A nanobody against a DUF2147 domain-containing protein

The starting design was a 117-residue nanobody that sat against a loop and the neighbouring strands of its target, a DUF2147 domain-containing protein from Rhodosalinus halophilus. Nothing here rests on binding measurements; every structure and effect was predicted.

Target sequence: MTSPSPLSSFAAMGLIAAQAVPAGAEPVLGTWRTGPDSKDQYAHVVVERCAQDICGTIARAFDAQGREIHTPNVGERVFWGLEPAGGNRYEGRAYVPAHDRTYDGELVLEGDRLTVRGCLGPVCRSQKWRRVR

Starting design: QVQLAESGGGLVQPGGSLRLSCSASGGTVPFKSMGWYRQAPGKQRELVASISSGVRVITNYADSVKGRFTISRDNVEKRVYLEMNNLKPEDTAVYYCNALTRDDDYWGQGTQVTVSS

This is the structural model for those sequences.
Amino acid sequence: MTSPSPLSSFAAMGLIAAQAVPAGAEPVLGTWRTGPDSKDQYAHVVVERCAQDICGTIARAFDAQGREIHTPNVGERVFWGLEPAGGNRYEGRAYVPAHDRTYDGELVLEGDRLTVRGCLGPVCRSQKWRRVR
Amino acid sequence: QVQLAESGGGLVQPGGSLRLSCSASGGTVPFKSMGWYRQAPGKQRELVASISSGVRVITNYADSVKGRFTISRDNVEKRVYLEMNNLKPEDTAVYYCNALTRDDDYWGQGTQVTVSS
């Protein structure tokens, strides 16, 4: 039982040109739905500013039928220290509760989709998340 | 051997209030989250409210109880409370305390709440 977490597979970063973001806007902020874990559960992660960088916290969890469930993962910070890294990319640290392990984290934003990537040394895994609001 | 004990249930008229309490004893690993489920006869068990112990304390409520119920906790005494106000007949159910560690979940035996005129 490895993952209520967003890290289920890894893909190479595509060649996405940097998109101009207006001053003061931060399009990665908001609520994101994770992909399903091994129990077909998923979460809503709130991505918000924390001090001078960006963090993500699990706010709600759901079963396969979309019913809200009680899980020990709600309240866990799964991203921190996120900073823009050119274009539509962000880099920081990622924590995966199912692994109880922290990875080097990378987020790639494409509209209402977010590719969430975690690396431990040369080995990386990724998952696609969708914006909720 | 974690044991959860609920108290505070009973019979109350519509519009009334009750306060449920759940005490946890035993175990050596701190709880990551505590909460309340309820189950009426013939219905599926549903999450009523939960409160986390993570970096941010996150509370969640079923839509049907928002604004009327409040969950709180006392980590020193390993207790969780559910303050229920403006009770309605549809709140009638057995209420179960639920406590979670990283690897395990624990349940109380339940306390009956009946809202009837």

Residues are numbered sequentially along each chain, not by an antibody scheme. The binder's S33, Y37, L47, S50, N98 and L100 surrounded the target's H70. Binder K32 and L100 rested against target P72, and binder I58 covered target A59, V74 and G75. Binder K32 and R56 formed salt bridges with target E76 and E48 respectively, while framework residues Q44 and N60 hydrogen-bonded to target R67 and the A59 backbone. Each trial made swaps in the best binder so far, called the parent sequence.

In trial 1, applying S50->G and S52->F to the parent sequence was predicted to strongly disfavor binding. In CDR2, S50 had lain against target H70 and S52 had grazed V74 and G75. The variant could not be placed reliably. Lost support for the histidine or crowding by phenylalanine could have been responsible.

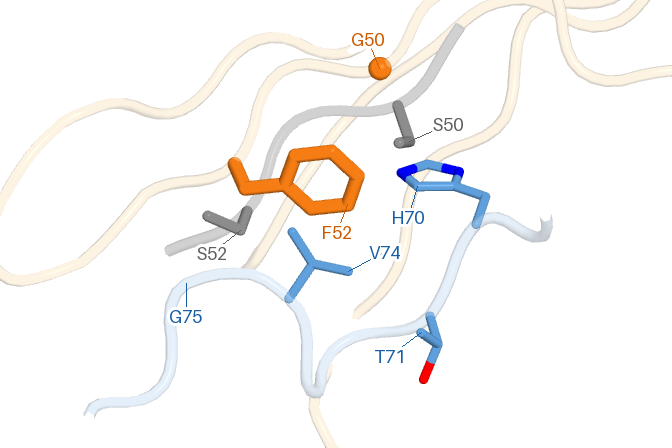
S50->G and S52->F beside target H70, T71, V74 and G75, with old side chains gray, new ones orange and target residues blue. Each close-up shows one of several predicted models, with close polar atoms joined by dashes; the description keeps to bonds found in a majority of the models.

Trial 2's variant, R56->Y with N98->T, was modelled as a roughly equivalent binder to the parent sequence. Position 56 in CDR2 traded its salt bridge with target E48 for packing and a hydrogen bond with target R77. In CDR3, threonine kept the hydrogen bond to target H70, and R102 gained one to the target's P97 backbone. Gains may have offset losses, and neither swap was kept.

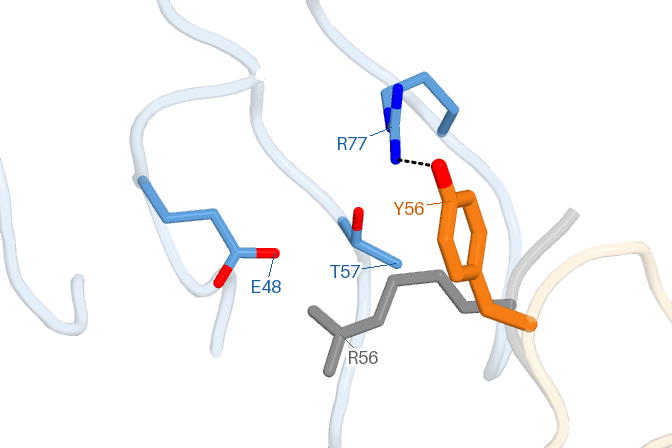
R56->Y with target E48, T57 and R77.

Introducing S33->L and R56->S in trial 3 lowered predicted binding sharply, leaving no dependable pose. Leucine's side chain could not replace the CDR1 serine's hydrogen bond to target H70, nor could serine replace the salt bridge to target E48. Their effects were not separated.

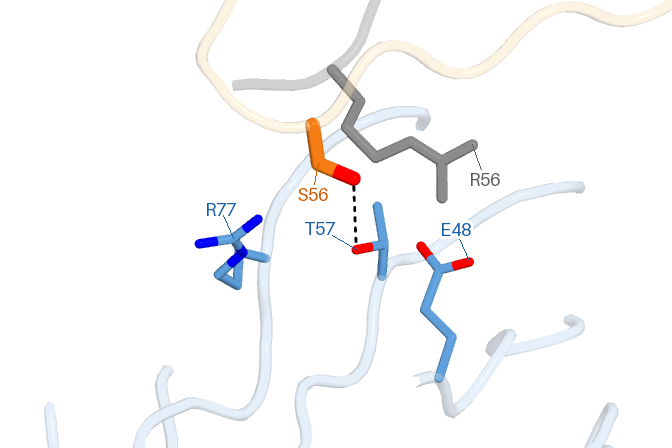
R56->S with target E48, T57 and R77.

For the L100->Q variant in trial 4, computed affinity fell far below that of the parent sequence. This CDR3 leucine had lain across target H70, T71 and P72. The new pose was uncertain, but a polar amide probably suited those two rings less than a hydrocarbon did.

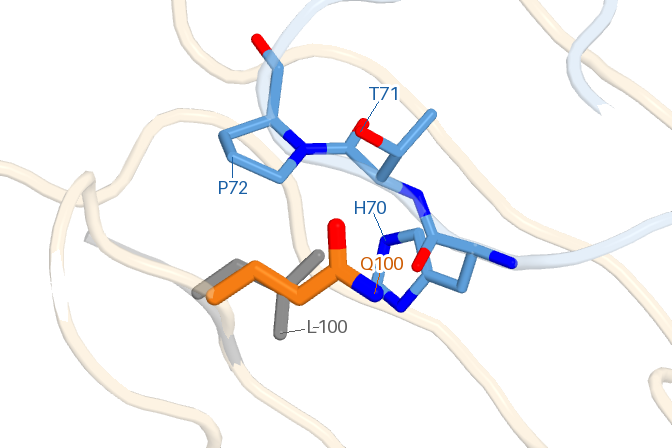
L100->Q, laid onto the earlier pose, with target H70, T71 and P72.

Adding P30->D in trial 5 was expected to make binding tighter, and this variant became the parent sequence. Neither residue at this CDR1 position touched the target consistently, and binder Y37 lost its hydrogen bond to the target's H70 backbone. The contacts did not explain the gain.

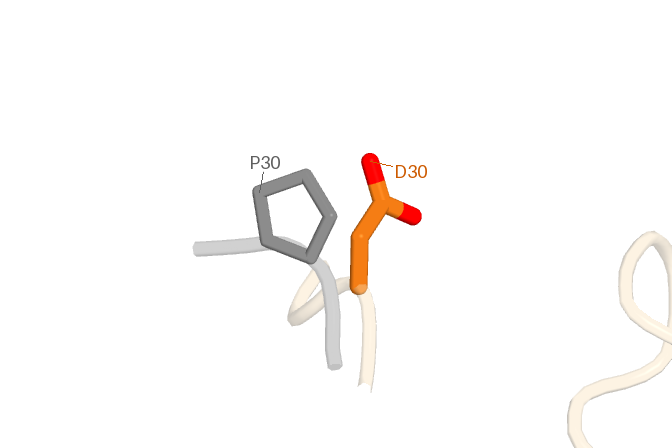
P30->D, with no target residue near enough to draw.

In trial 6, the form carrying S33->N and D105->Q was predicted to grip the target less tightly. N33 gave up the hydrogen bond to target H70, instead touching P72 and bonding to the V74 backbone. Binder I58 gained contact with target T57, but framework contacts with target H70, R67 and E68 were lost. Position 105 in CDR3 made no lasting contact either way, and neither swap could be singled out.

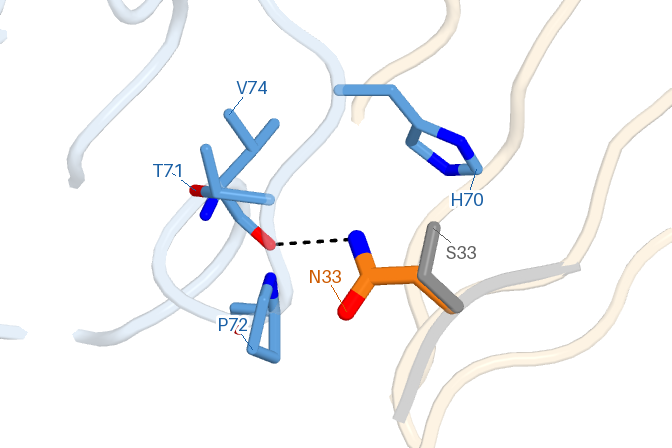
S33->N with target H70, T71, P72 and V74, the old binder laid onto the new pose.

Applied to the parent sequence in trial 7, G35->K heavily disfavored modelled binding. This CDR1 glycine had only brushed target H70, and the variant found no convincing placement. The absence of a side chain probably left room for the histidine.

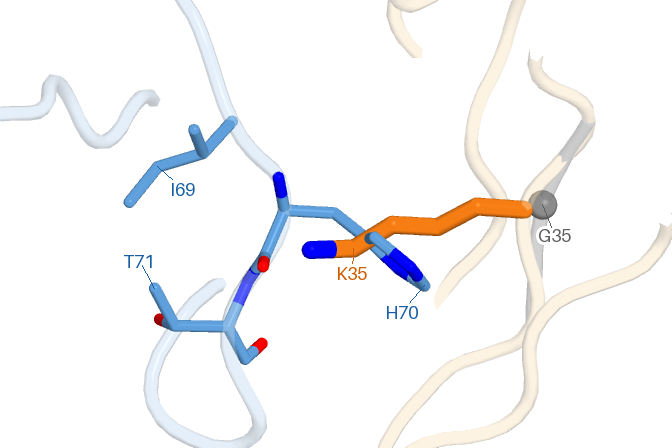
G35->K, laid onto the earlier pose, with target I69, H70 and T71.

Set against the parent sequence, trial 8's variant with S33->N and R102->G was a weaker predicted binder. N33 lay against target H70 and P72 and bonded to the T71 and V74 backbone instead of H70. Binder K32, M34 and Y37 gained hydrogen bonds, while binder I58 lost target G75. Position 102 only skimmed target P72 before and after, so the contacts gave no clear cause; glycine may have loosened CDR3.

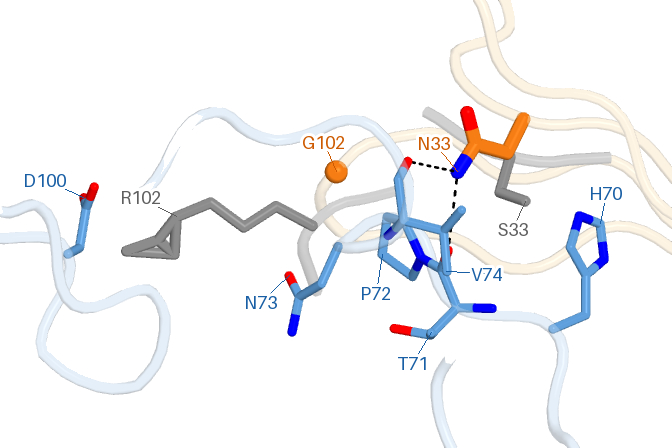
S33->N and R102->G with target H70, T71, P72, N73 and V74.

Introducing S52->W in trial 9 greatly lowered computed binding. Serine had touched target V74, whereas tryptophan covered V74 and G75 and bonded to the V74 backbone. However, binder I58 lost its hold on target A59 and G75, suggesting that the bulky ring made its contacts at a neighbour's expense.

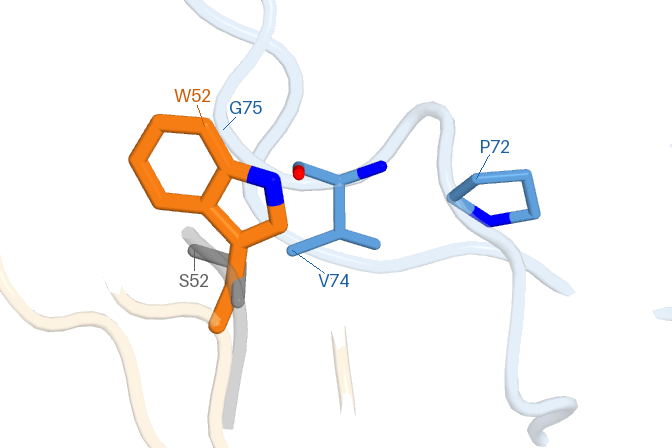
S52->W with target P72, V74 and G75.

For the I58->S variant in trial 10, predicted affinity fell steeply, and no reliable pose emerged. The CDR2 isoleucine had spanned target A59, V74 and G75, a nonpolar patch for which serine was probably too small and polar.

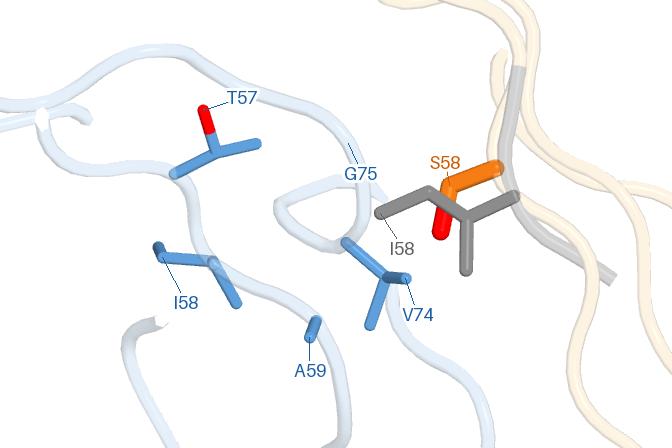
Binder I58->S with target T57, I58, A59, V74 and G75.

Adding S33->N alone in trial 11 made expected binding about the same, and the swap was not kept. N33 again exchanged the bond to target H70 for bonds to the T71 and V74 backbone. Binder M34 and Y37 gained bonds to that histidine, while binder I58 lost target G75. This suggested that the declines in trials 6 and 8 came from the partner swaps, alone or combined with N33.

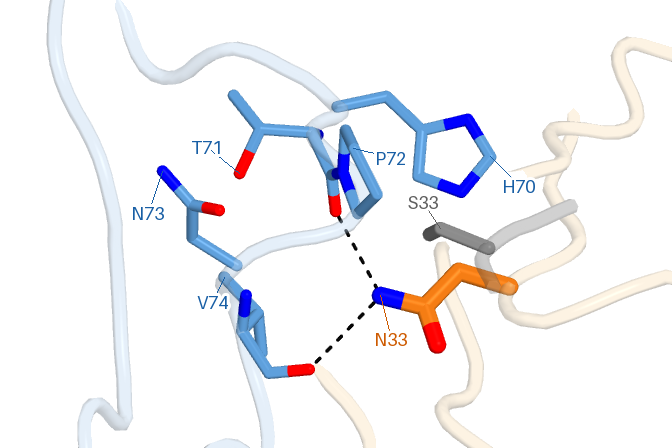
S33->N with target H70, T71, P72, N73 and V74.

In trial 12, the form with R56->K and R102->Q was modelled as gripping the target more tightly, and it became the parent sequence. Lysine kept the positive charge and the salt bridge to target E48. Glutamine grazed target N73 as well as P72. These small changes did not explain the gain or show which swap supplied it.

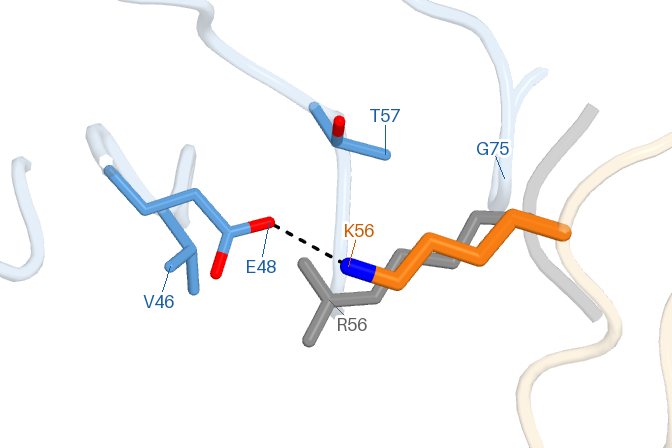
R56->K with target V46, E48, T57 and G75.

Applied together in trial 13, S33->G and T101->N strongly disfavored predicted binding. Glycine lost the serine's hydrogen bond and packing with target H70. Binder N98 also lost its bond to that residue, and Y37 stopped packing against it, though it regained the backbone bond. Position 101 in CDR3 still only brushed target P72. A looser pocket around the histidine was a plausible cause, but T101->N may have contributed.

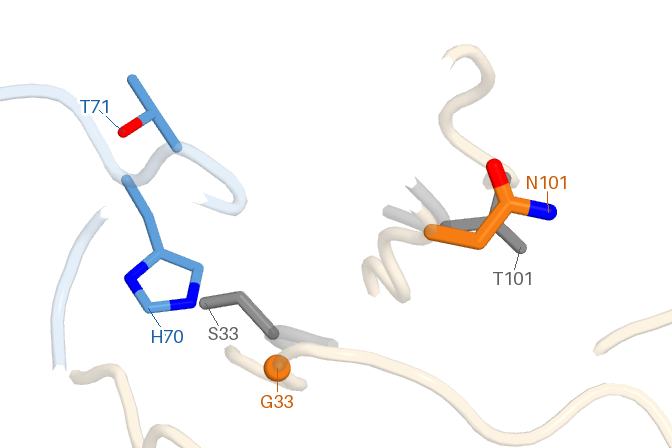
S33->G and T101->N with target H70 and T71.

Trial 14's N98->R variant was computed to be a far weaker binder than the parent sequence and had no trustworthy pose. Asparagine, like threonine in trial 2, had hydrogen-bonded to target H70. The long, charged arginine probably did not fit where those compact polar residues did.

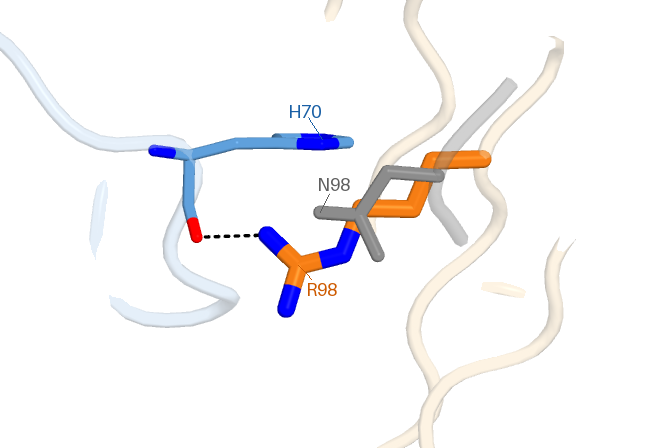
N98->R with target H70.

Introducing G35->F in trial 15 lowered modelled binding severely and left the placement uncertain. An aromatic residue had now fared like a charged one in place of this glycine, pointing to lack of space beside target H70.

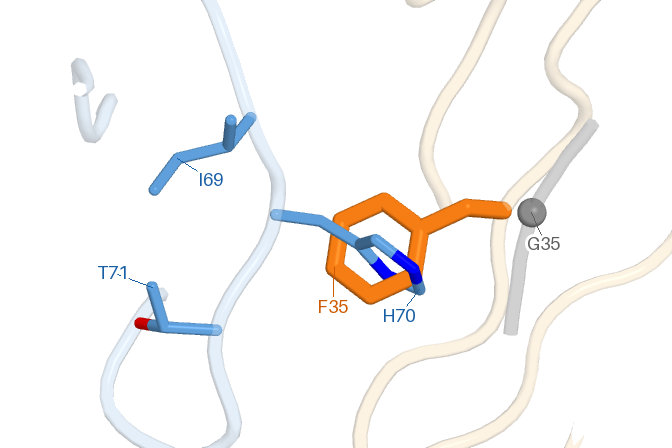
G35->F, laid onto the earlier pose, with target I69, H70 and T71.

For the L100->F variant in trial 16, expected affinity dropped sharply, with no dependable pose. Phenylalanine kept the position nonpolar, so, taken with the glutamine result, leucine's shape seemed to matter to its fit over target H70, T71 and P72.

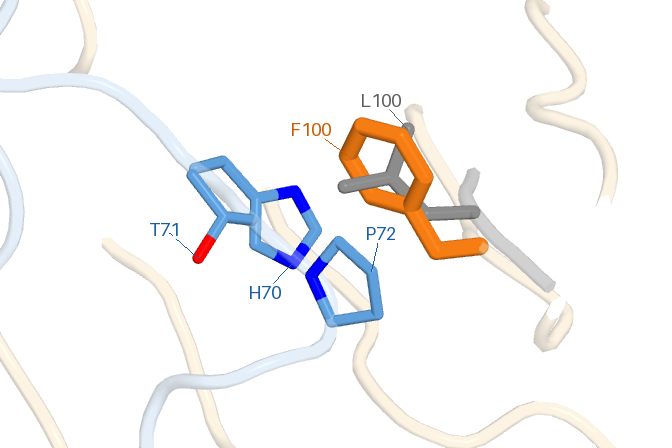
L100->F with target H70, T71 and P72.

Adding T101->I in trial 17 was predicted to make binding much weaker. Threonine had scarcely reached target P72, and the variant could not be placed with confidence, so the contacts offered no explanation. The hydroxyl may have helped to shape CDR3.

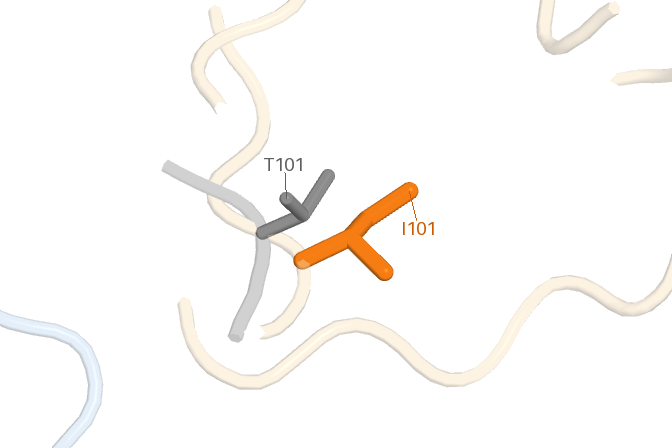
T101->I, with no target residue near enough to draw.

The best design overall came from trial 12 and carried P30->D, R56->K and R102->Q. It was predicted to bind far better than the starting design, with a confidently modelled interface.

Final design: QVQLAESGGGLVQPGGSLRLSCSASGGTVDFKSMGWYRQAPGKQRELVASISSGVKVITNYADSVKGRFTISRDNVEKRVYLEMNNLKPEDTAVYYCNALTQDDDYWGQGTQVTVSS

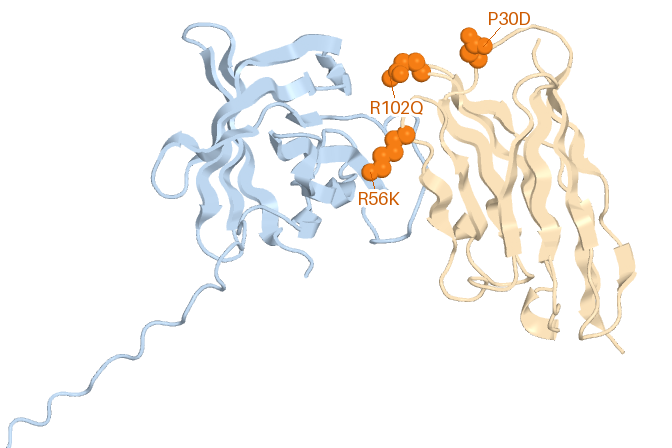
The final complex, with the target pale blue, the binder pale orange and side chains changed from the start as orange spheres.

Against this target, the predictions favored a close-fitting pocket around target H70: glycine at binder position 35, compact polar residues at 33 and 98, and the retained Y37, L47 and S50. They favored aliphatic cover on either side, with binder L100 over target H70 to P72 and binder I58 over target A59, V74 and G75. Lysines at binder positions 32 and 56 met target E76 and E48, although the latter bridge appeared replaceable. The predicted gains came with binder D30 and the K56 and Q102 pair, all outside the pocket. The binder changes to avoid were bulk at 35, 52 or 98, a small polar residue at 58, glutamine or phenylalanine at 100, and isoleucine at 101.